# A nanobody against an Fe(2+)-trafficking protein

The surface covered by this nanobody, on an Fe(2+)-trafficking protein from a Chloroflexota bacterium, was built from helices and two proline-containing loops. All structures and outcomes described here were computed, and none was tested in the laboratory.

Target sequence: MHWSRCGGGRDRGRAHAGGTITGTLEIVCRRCGQRKQAFASAPLPGKWGAIVREQTCPDCWREWVDEQTRVINHEHLQPSQPAHRAVLYERMAAFLKLER

Starting nanobody: DVQLVESGGGSVQAGGSLRLSCAASGKDLSGSITGWFRQAPGKEREGVAAGFLLFGFIYYADSVKGRFTVSLDNAENTVYLQMNSLKPEDTALYYCAATDEDTDDPLNPKNYDYWGQGTQVTVSS

Predicted complex (target, then binder):
């Protein structure tokens, strides 16, 4: 998994605006509040992928990926079940402070 | 310019094991619903094992449950299918597939946008 890059690419300098421009490089991350490099492509499928790409920097996403194991284990989730997956997405939204 | 390339197919005696690999370029598999499919001669393509592997969302066909295991290597952008206790019924062309859309039916091949060319697995008695 390669969510962030160092050493110069075209992934920097995008303006954060009300509409996400495909290929823009920076956003203001809703979780950490910092202007950060945005994902070049959505880090998860579906509508949540679009939201995360627009609102979450790769560093905060990595923190969520580490946290999701704890959430799954603590709440006894089986993400293959749609209802449990919906719970996981709600925990993700809270953790990353996402606006829908 | 998304490309999925399967490897690791071959011939093996019943009871044996094989490990298939699917290397991806142009797309991070960790952000996708990803899985393995197979098609035996004269049969419809069917799902073997698939899901959103990053979250541990994995669904296995009943016919392979307990014998096959899918895993993701994020660093290599590669998904694996470990096939144990192989049976002649497992003989098929095996495909790797991916989609950017979430689905509640990840073993349905119609939900997938990107496909590899396939790798042949042959299990002899």
């Amino acid at each position: 998994m390669h969510w962030s890059r160092c050493g110069g690419g075209r992934d920097r300098g995008r303006a954060h605006a009300g509409g996400t421009i495909t290929g823009t490089l920076e956003i203001v991350c809703r979780r950490c509040g910092q202007r950060k490099q945005a994902f070049a492509s959505a880090p998860l499928p579906g509508k949540w992928g679009a939201i995360v790409r627009e609102q979450t920097c790769p560093d905060c996403w990595r923190e969520w990926v580490d946290e999701q194991t704890r959430v799954i284990n603590h709440e006894h989730l089986q993400p293959s079940q749609p209802a449990h997956r919906a719970v996981l997405y709600e925990r993700m939204a809270a953790f990353l402070k996402l606006e829908r | 310019d998304v490309q999925l390339v399967e490897s690791g197919g071959g011939s093996v005696q019943a009871g044996g094991s094989l490990r298939l690999s699917c290397a991806a370029s142009g797309k991070d598999l960790s952000g996708s619903i990803t899985g393995w499919f197979r098609q035996a001669p004269g049969k419809e393509r069917e799902g073997v094992a698939a899901g959103f592997l990053l979250f541990g969302f994995i669904y296995y066909a009943d016919s392979v449950k307990g014998r096959f295991t899918v895993s993701l290597d994020n660093a290599e952008n590669t998904v694996y299918l470990q096939m144990n206790s192989l049976k002649p019924e497992d003989t098929a062309l095996y495909y790797c597939a991916a989609t950017d859309e979430d689905t509640d039916d990840p073993l349905n091949p119609k939900n997938y946008d990107y496909w590899g060319q396939g790798t042949q697995v042959t299990v002899s008695s």

Residues are numbered sequentially along each chain, without an antibody numbering scheme. Every swap was made in the binder, and each mutant was compared with the template, meaning the best design up to that point. The first template was the starting nanobody, which had no well-defined position on the target.

## The three CDR loops

The first mutant combined Gly31Leu in CDR1, Ile58Leu in CDR2 and Asp102Gln in CDR3, and was expected to hurt binding. It enlarged one side chain, reshaped another and removed a negative charge. Neither design docked convincingly, so no contact could explain the difference, and the swaps were dropped.

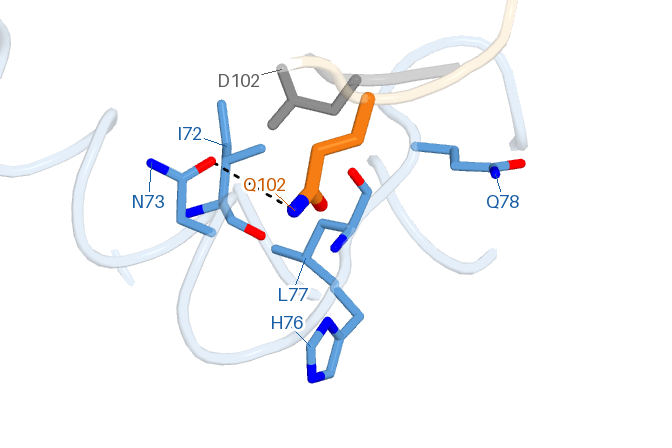
Asp102Gln near target Ile72, Asn73, His76, Leu77 and Gln78, with the old binder laid onto the new pose, the old side chain gray, the new one orange and target residues blue. These views use one predicted model apiece and draw its polar contacts as dashes; the text follows the consensus of the predictions, so the two can differ.

Ser32Ala, which removed a hydroxyl group from CDR1, was expected to make little difference. The binder's placement remained uncertain, and the template was unchanged.

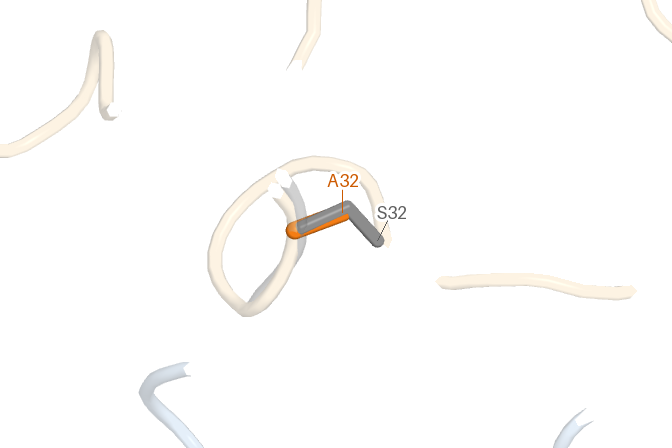
Ser32Ala, with the old binder laid onto the new pose and no target residue close enough to draw.

Together, Phe52Arg in CDR2 and Thr103Val and Asp105Glu in CDR3 were expected to hurt. Trading an aromatic ring for a positive charge was the biggest chemical change, but without a trustworthy pose none of the three could be blamed. They were set aside.

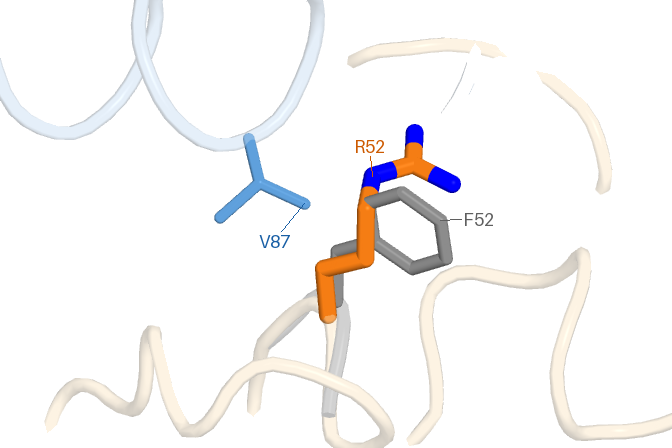
Phe52Arg near target Val87, with the old binder laid onto the new pose.

## The target's loops at Pro43 and Pro79

Gly31Ala and Ser32Ala in CDR1, made with Glu101Asp in CDR3, were expected to help, and this mutant became the template. A defined pose now appeared. The binder's Ala31 rested against target Pro43, Asp101 grazed target Pro45, and Ala32 made no consistent contact. A methyl group is a reasonable partner for a nonpolar proline ring, and alanine is less flexible than glycine, so Ala31 may have steadied CDR1. Its contribution could not be separated from those of the other swaps.

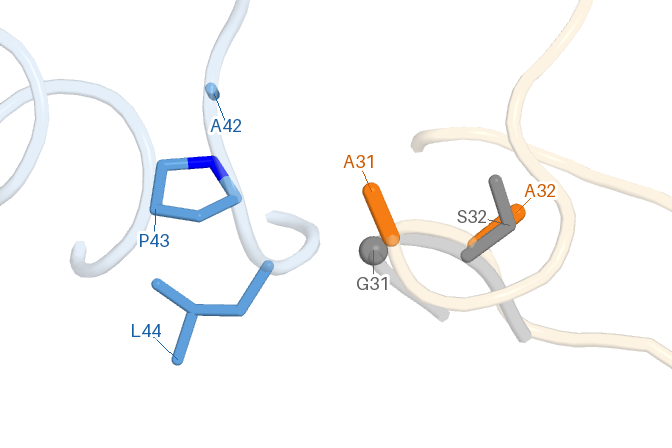
Gly31Ala and Ser32Ala beside target Ala42, Pro43 and Leu44.

The next mutant paired Phe57His in CDR2 with Pro106Leu in CDR3. It was expected to help, and both swaps were kept. The binder's Phe57 had packed against target Pro79, Arg85, Leu88 and Tyr89, whereas His57 lay against Gln78 and Pro79 and hydrogen-bonded to Ser80. The binder's Leu106 also reached target Ser80, where proline had made no lasting contact. Histidine offers a flat ring with polar nitrogens, which plausibly suited this partly polar loop.

The binder also shifted as a whole. Its Phe52 moved from target Leu44 to Arg85, its Phe55 left target Trp61 for Pro79, and its Leu54 picked up Trp61. A hydrogen bond from binder Tyr59 to target Arg85 was lost. The gain may therefore have reflected the whole rearrangement.

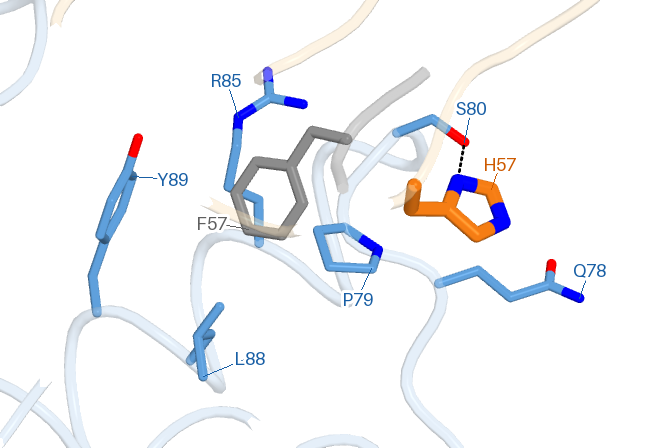
Phe57His among target Gln78, Pro79, Ser80, Arg85, Leu88 and Tyr89.

Asp101Gly, alone in CDR3, was expected to hurt badly and was rejected. The binder's Asp101 had only brushed target Pro45 and Gly46, yet the mutant could no longer be placed reliably. Such faint contacts hardly explained so large a loss. Glycine may have given the loop too much freedom to hold its shape.

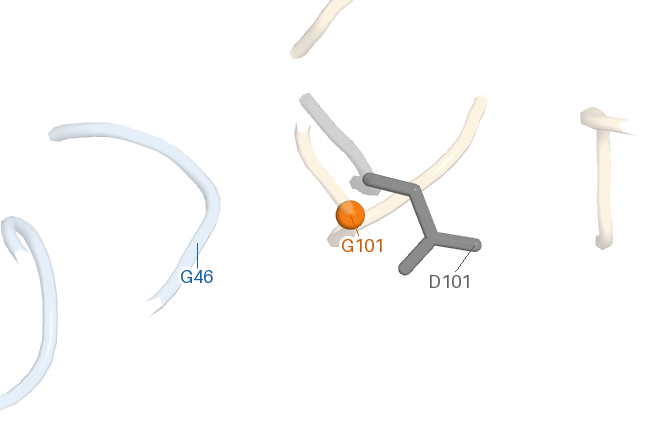
Asp101Gly beside target Gly46.

## The Trp61 helix and the edge of the interface

Moving a side-chain branch with Leu54Ile in CDR2 was expected to help, and gave a new template. The binder's Leu54 had packed against target Trp61 and Val65. Ile54 gave up that packing but kept the backbone hydrogen bond to target Gln68, while the neighbouring Phe55 gained contact with target Tyr89. Isoleucine's shape may have seated this neighbour better, in which case a residue with less direct contact served the loop as a whole.

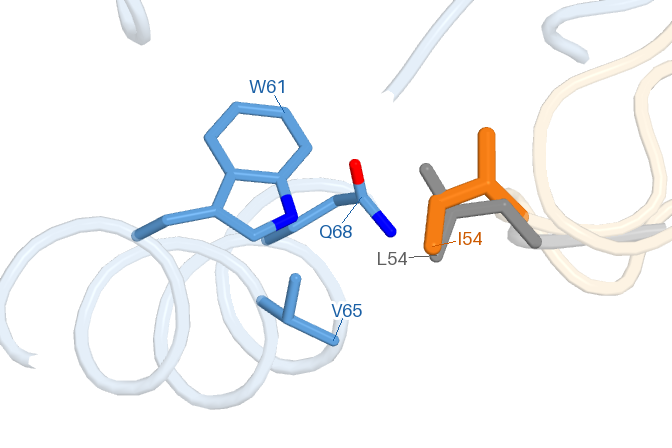
Leu54Ile near target Trp61, Val65 and Gln68, with the old binder laid onto the new pose.

Two CDR1 swaps, Ser30Arg and Thr34Val, were expected to help and were carried forward. The binder's Arg30 only skimmed target Pro43, as serine had, and neither residue at position 34 engaged the target steadily. The contacts offered no explanation for the gain.

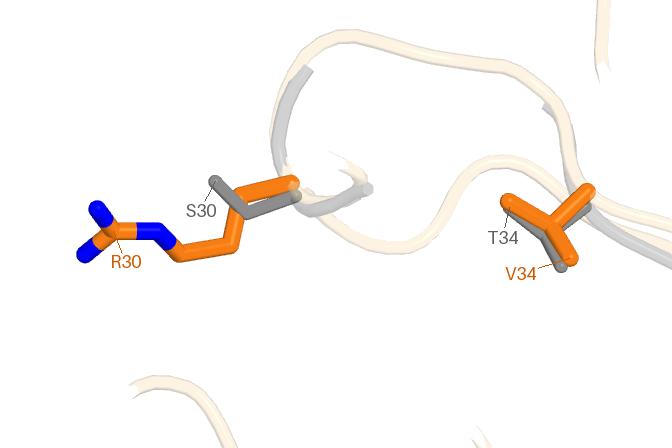
Ser30Arg and Thr34Val, with no target residue close enough to draw.

## Around target Pro45, Gly46 and Arg85

Ala32Ser in CDR1, combined with Asp100Leu and Asp102Thr in CDR3, was expected to hurt severely, so the template stood. In the template, Ala32 lightly touched target Pro45, and Asp100 formed a hydrogen bond with target Gly46, backbone to backbone. The binder's Asp102 made a salt bridge with target Arg85 and a hydrogen bond to Tyr89. The mutant had no dependable pose. Threonine cannot form a salt bridge, which made position 102 a likely contributor, although the swaps were not separated.

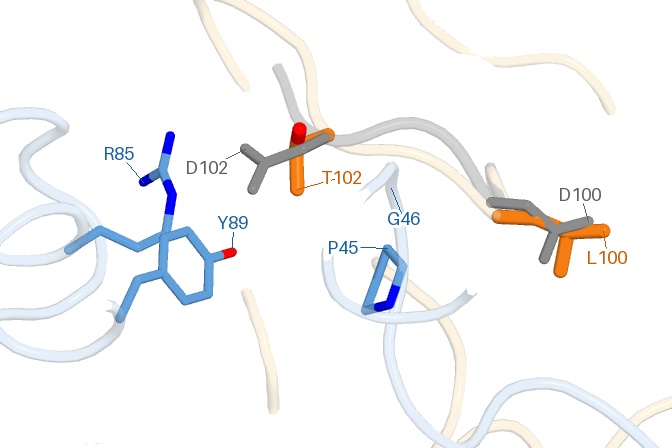
Asp102Thr and Asp100Leu near target Pro45, Gly46, Arg85 and Tyr89, with the mutant laid onto the template's pose.

A mutant carrying Ile33Ala in CDR1, Ile54Val in CDR2 and Asp100Thr in CDR3 was expected to hurt and was not kept. Shortening the binder's Ile33 reduced its packing on target Pro45 to a slight touch. Val54 and Thr100 preserved the hydrogen bonds to target Gln68 and Gly46, which relied on the main chain. Retaining those bonds was evidently not enough, but the source of the loss remained unclear.

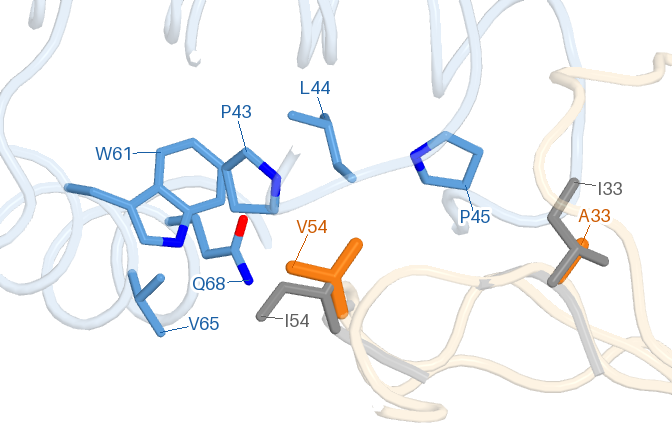
Ile54Val and Ile33Ala near target Pro43, Leu44, Pro45, Trp61, Val65 and Gln68.

Arg30Lys, Tyr59Glu and Asp102Met, one in each CDR, were expected to hurt greatly and were discarded. The model no longer settled on a pose. The binder's Arg30 and Tyr59 had made only marginal contact, with target Pro43 and Ser80 respectively. Methionine at 102, however, could replace neither the charge pairing with target Arg85 nor aspartate's strong hydrogen bonding to Tyr89. Suspicion again fell on that position, though the new charge at 59 might also have mattered.

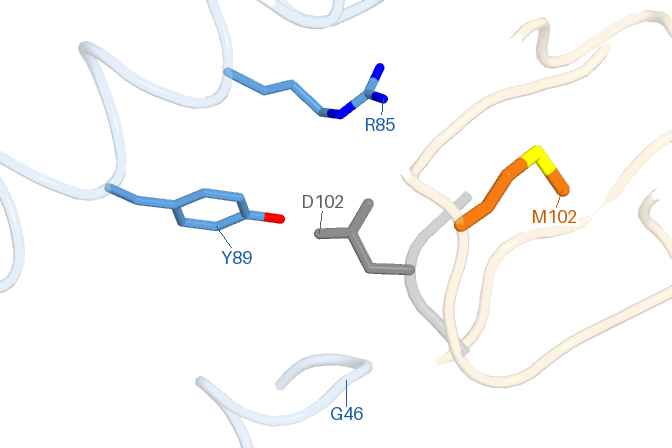
Asp102Met near target Gly46, Arg85 and Tyr89.

On its own, Phe52Ile in CDR2 was expected to hurt, and the template kept phenylalanine. Both side chains packed against target Pro45 and Arg85, so no change of partners explained the result. In this setting, the broad ring may have fitted between them more snugly.

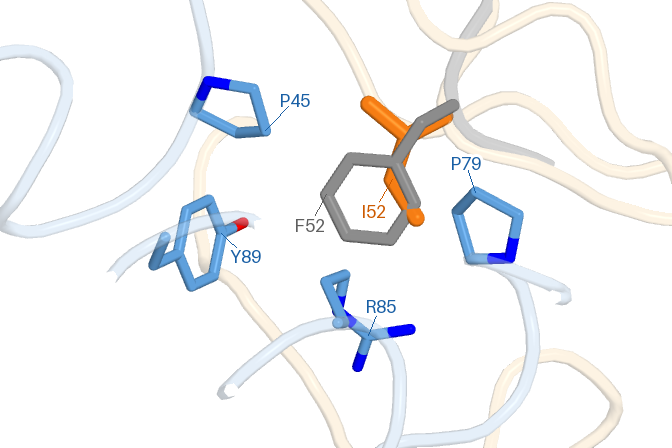
Phe52Ile among target Pro45, Pro79, Arg85 and Tyr89.

Arg30Tyr and Ile33Ala in CDR1, with Tyr114His in CDR3, were expected neither to help nor to hurt appreciably, and were not adopted. The pose shifted, and the binder's residue 30 exchanged a glancing contact with target Pro43 for one with Val65. Ala33 again loosened the contact with target Pro45, while position 114 had no steady partner in either design. Close packing by the binder's Ile33 thus seemed dispensable, unless another swap had compensated.

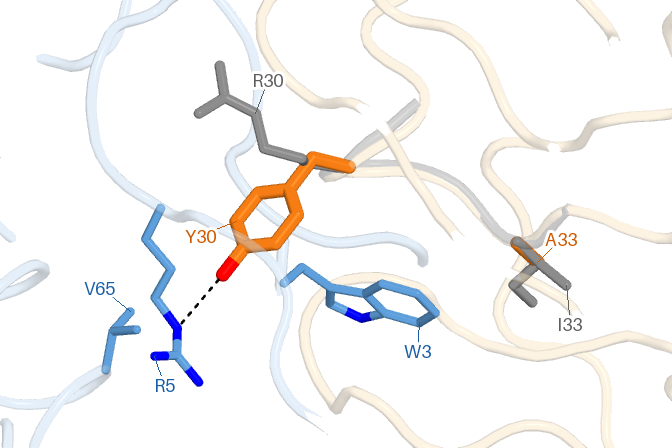
Arg30Tyr and Ile33Ala, with target Trp3, Arg5 and Val65 drawn and the old binder laid onto the new pose.

The combination of Phe52Ala and Phe55Trp in CDR2 with Asp100Ile in CDR3 was expected to hurt and was left behind. The binder's Ala52 no longer held target Pro45 or Arg85. Its Phe55 had packed against target Gln68, Pro79, Arg85, Leu88 and Tyr89. The larger Trp55 kept Pro79 and Arg85 and reached Ser80, but lost Gln68 and Leu88. It also hydrogen-bonded to target Tyr89, while the binder's Asp102 lost its bond to that residue. Ile100 kept the backbone link to target Gly46. Lost packing and competition for the tyrosine were both plausible causes.

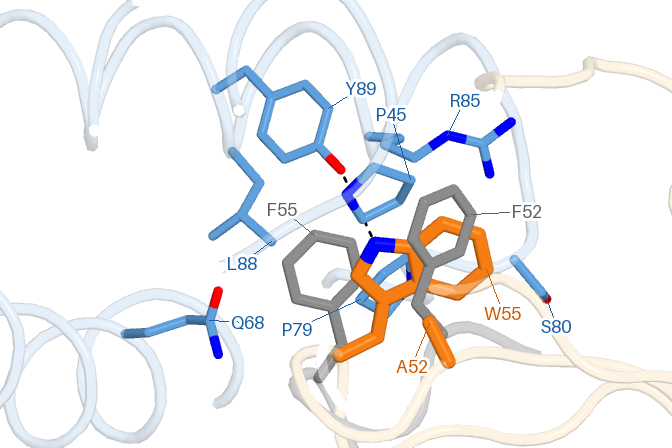
Phe55Trp and Phe52Ala among target Pro45, Gln68, Pro79, Ser80, Arg85, Leu88 and Tyr89.

Ile33Ser in CDR1, Phe52Ile in CDR2 and Thr103Val in CDR3 were together expected to help, and all entered the template. The binder's Ser33 made only light contact with target Pro45, where Ile33 had packed. Ile52 still lay against target Pro45 and Arg85, and Val103 kept threonine's backbone hydrogen bond to Arg85. These contacts did not account for the gain. Since Phe52Ile alone had been unfavourable, the benefit presumably came from the other swaps or from the combination.

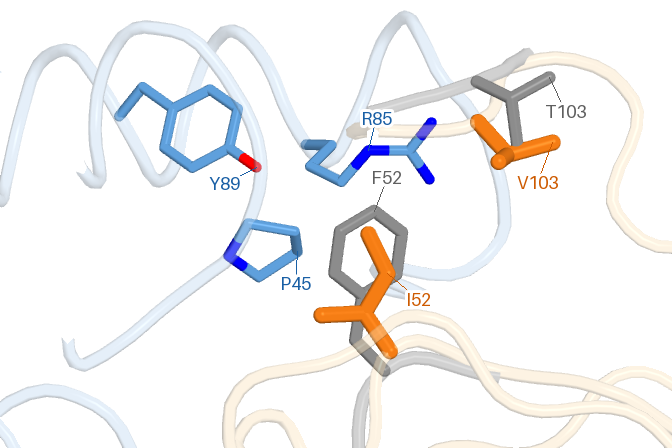
Phe52Ile and Thr103Val near target Pro45, Arg85 and Tyr89.

## From target Trp61 to Tyr89

Ser33Val in CDR1, with the reversions Ile54Leu and His57Phe in CDR2, was expected to hurt considerably and was not retained. The pose shifted and nonpolar contact grew. The binder's Val33 packed on target Pro45, and its Tyr59 on target Ser80. Ile54 had by now regained contact with target Trp61, and Leu54 added Leu44 and Val65 while keeping the bond to Gln68. Phe57, however, lay against target Pro79 and Ser80 without histidine's hydrogen bond to Ser80 or its contact with Gln78. The extra packing apparently could not offset those losses or the altered seating.

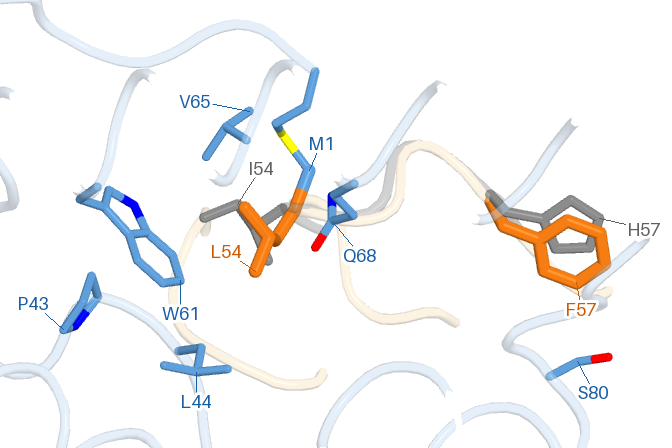
Ile54Leu and His57Phe, with target Met1, Pro43, Leu44, Trp61, Val65, Gln68 and Ser80 drawn and the old binder laid onto the new pose.

The single CDR3 swap Asp102Asn was expected to hurt, and aspartate stayed. The binder's Asp102 had packed against target Arg85 and Tyr89, forming a salt bridge with the first and a hydrogen bond with the second. Asn102 hydrogen-bonded to both and still packed on Tyr89, but lost the salt bridge and the packing on Arg85. Because the two side chains are nearly the same size, this was the clearest evidence that the negative charge mattered, and it agreed with the threonine and methionine mutants.

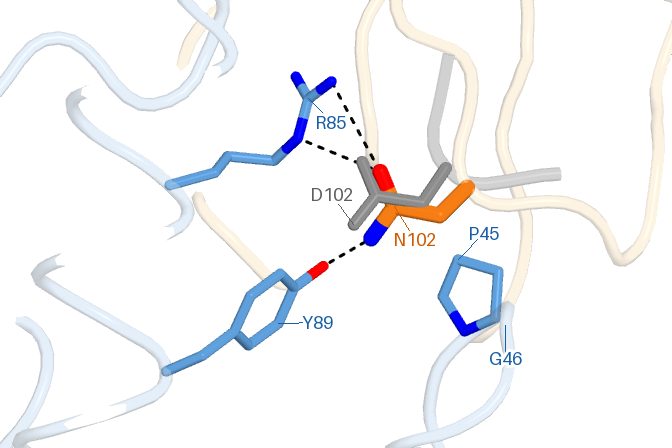
Asp102Asn near target Pro45, Gly46, Arg85 and Tyr89.

Arg30Val and Ala31Met in CDR1, together with Phe55Asn in CDR2, were expected to hurt substantially and were rejected. No credible pose remained. The binder's Arg30 had merely grazed target Val65, but Ala31 had packed on target Pro43, where methionine may have been too bulky. A small, polar asparagine was also unlikely to fill the space of Phe55 among target Gln68, Pro79, Arg85, Leu88 and Tyr89. Either change could have undermined the interface.

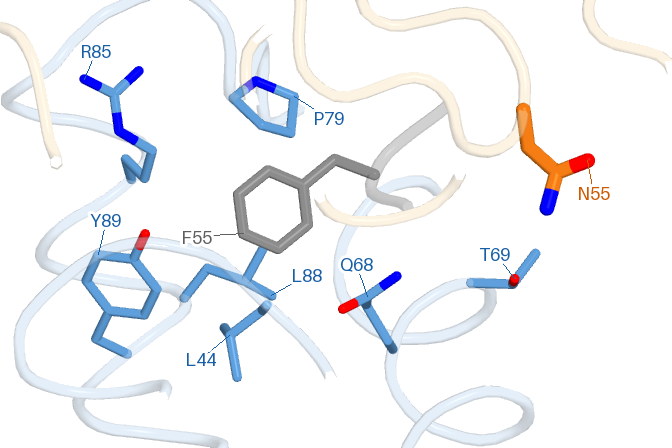
Phe55Asn near target Leu44, Gln68, Thr69, Pro79, Arg85, Leu88 and Tyr89, with the mutant laid onto the template's pose.

## The interface as a whole

The best design was the template formed by adding Ile33Ser, Phe52Ile and Thr103Val. It also carried Ser30Arg, Gly31Ala, Ser32Ala, Thr34Val, Leu54Ile, Phe57His, Glu101Asp and Pro106Leu. It was predicted to bind far better than the starting nanobody, and its interface was modelled with confidence.

Final nanobody: DVQLVESGGGSVQAGGSLRLSCAASGKDLRAASVGWFRQAPGKEREGVAAGILIFGHIYYADSVKGRFTVSLDNAENTVYLQMNSLKPEDTALYYCAATDDDVDDLLNPKNYDYWGQGTQVTVSS

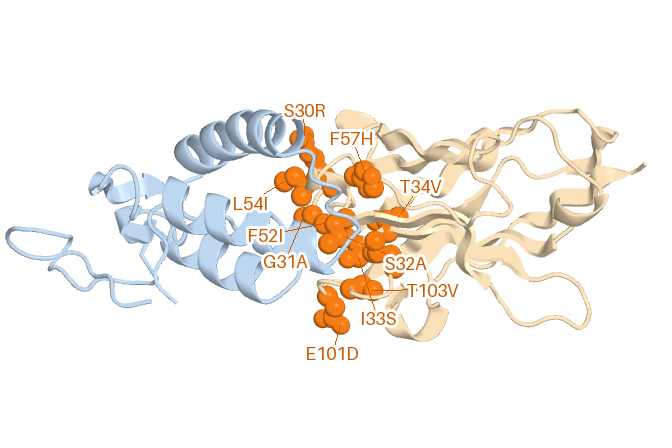
The final complex, with the target pale blue, the binder pale orange and side chains that differ from the start shown as orange spheres.

The predictions favoured an interface centred on target Arg85 and Tyr89. In the binder's CDR3, this meant a negatively charged Asp102 engaging both, Asp104 making a second salt bridge to Arg85 and packing on target Pro82, and the backbone of Val103 hydrogen-bonding to Arg85. The backbone of binder residue 100 held target Gly46 with several different side chains, although no mutant replacing Asp100 improved on its template.

Around this centre, the favoured binder placed the ring of Phe55 in the largely nonpolar patch at target Pro79, Leu88 and Tyr89, with Ile54 by target Trp61 and Gln68. It used a hydrophobic residue at 52 against target Pro45 and Arg85, a small Ala31 against target Pro43, and a hydrogen-bonding His57 with Leu106 at target Ser80. Several of these preferences rested on combined swaps and were correspondingly less certain.

The predictions argued most directly against neutralising binder position 102, putting glycine at 101 or restoring leucine at 54. More tentatively, they disfavoured a small polar residue or tryptophan at 55, alanine at 52 and bulk at 31. Added hydrophobic contact was not in itself a gain when it came with a shifted pose and a lost hydrogen bond.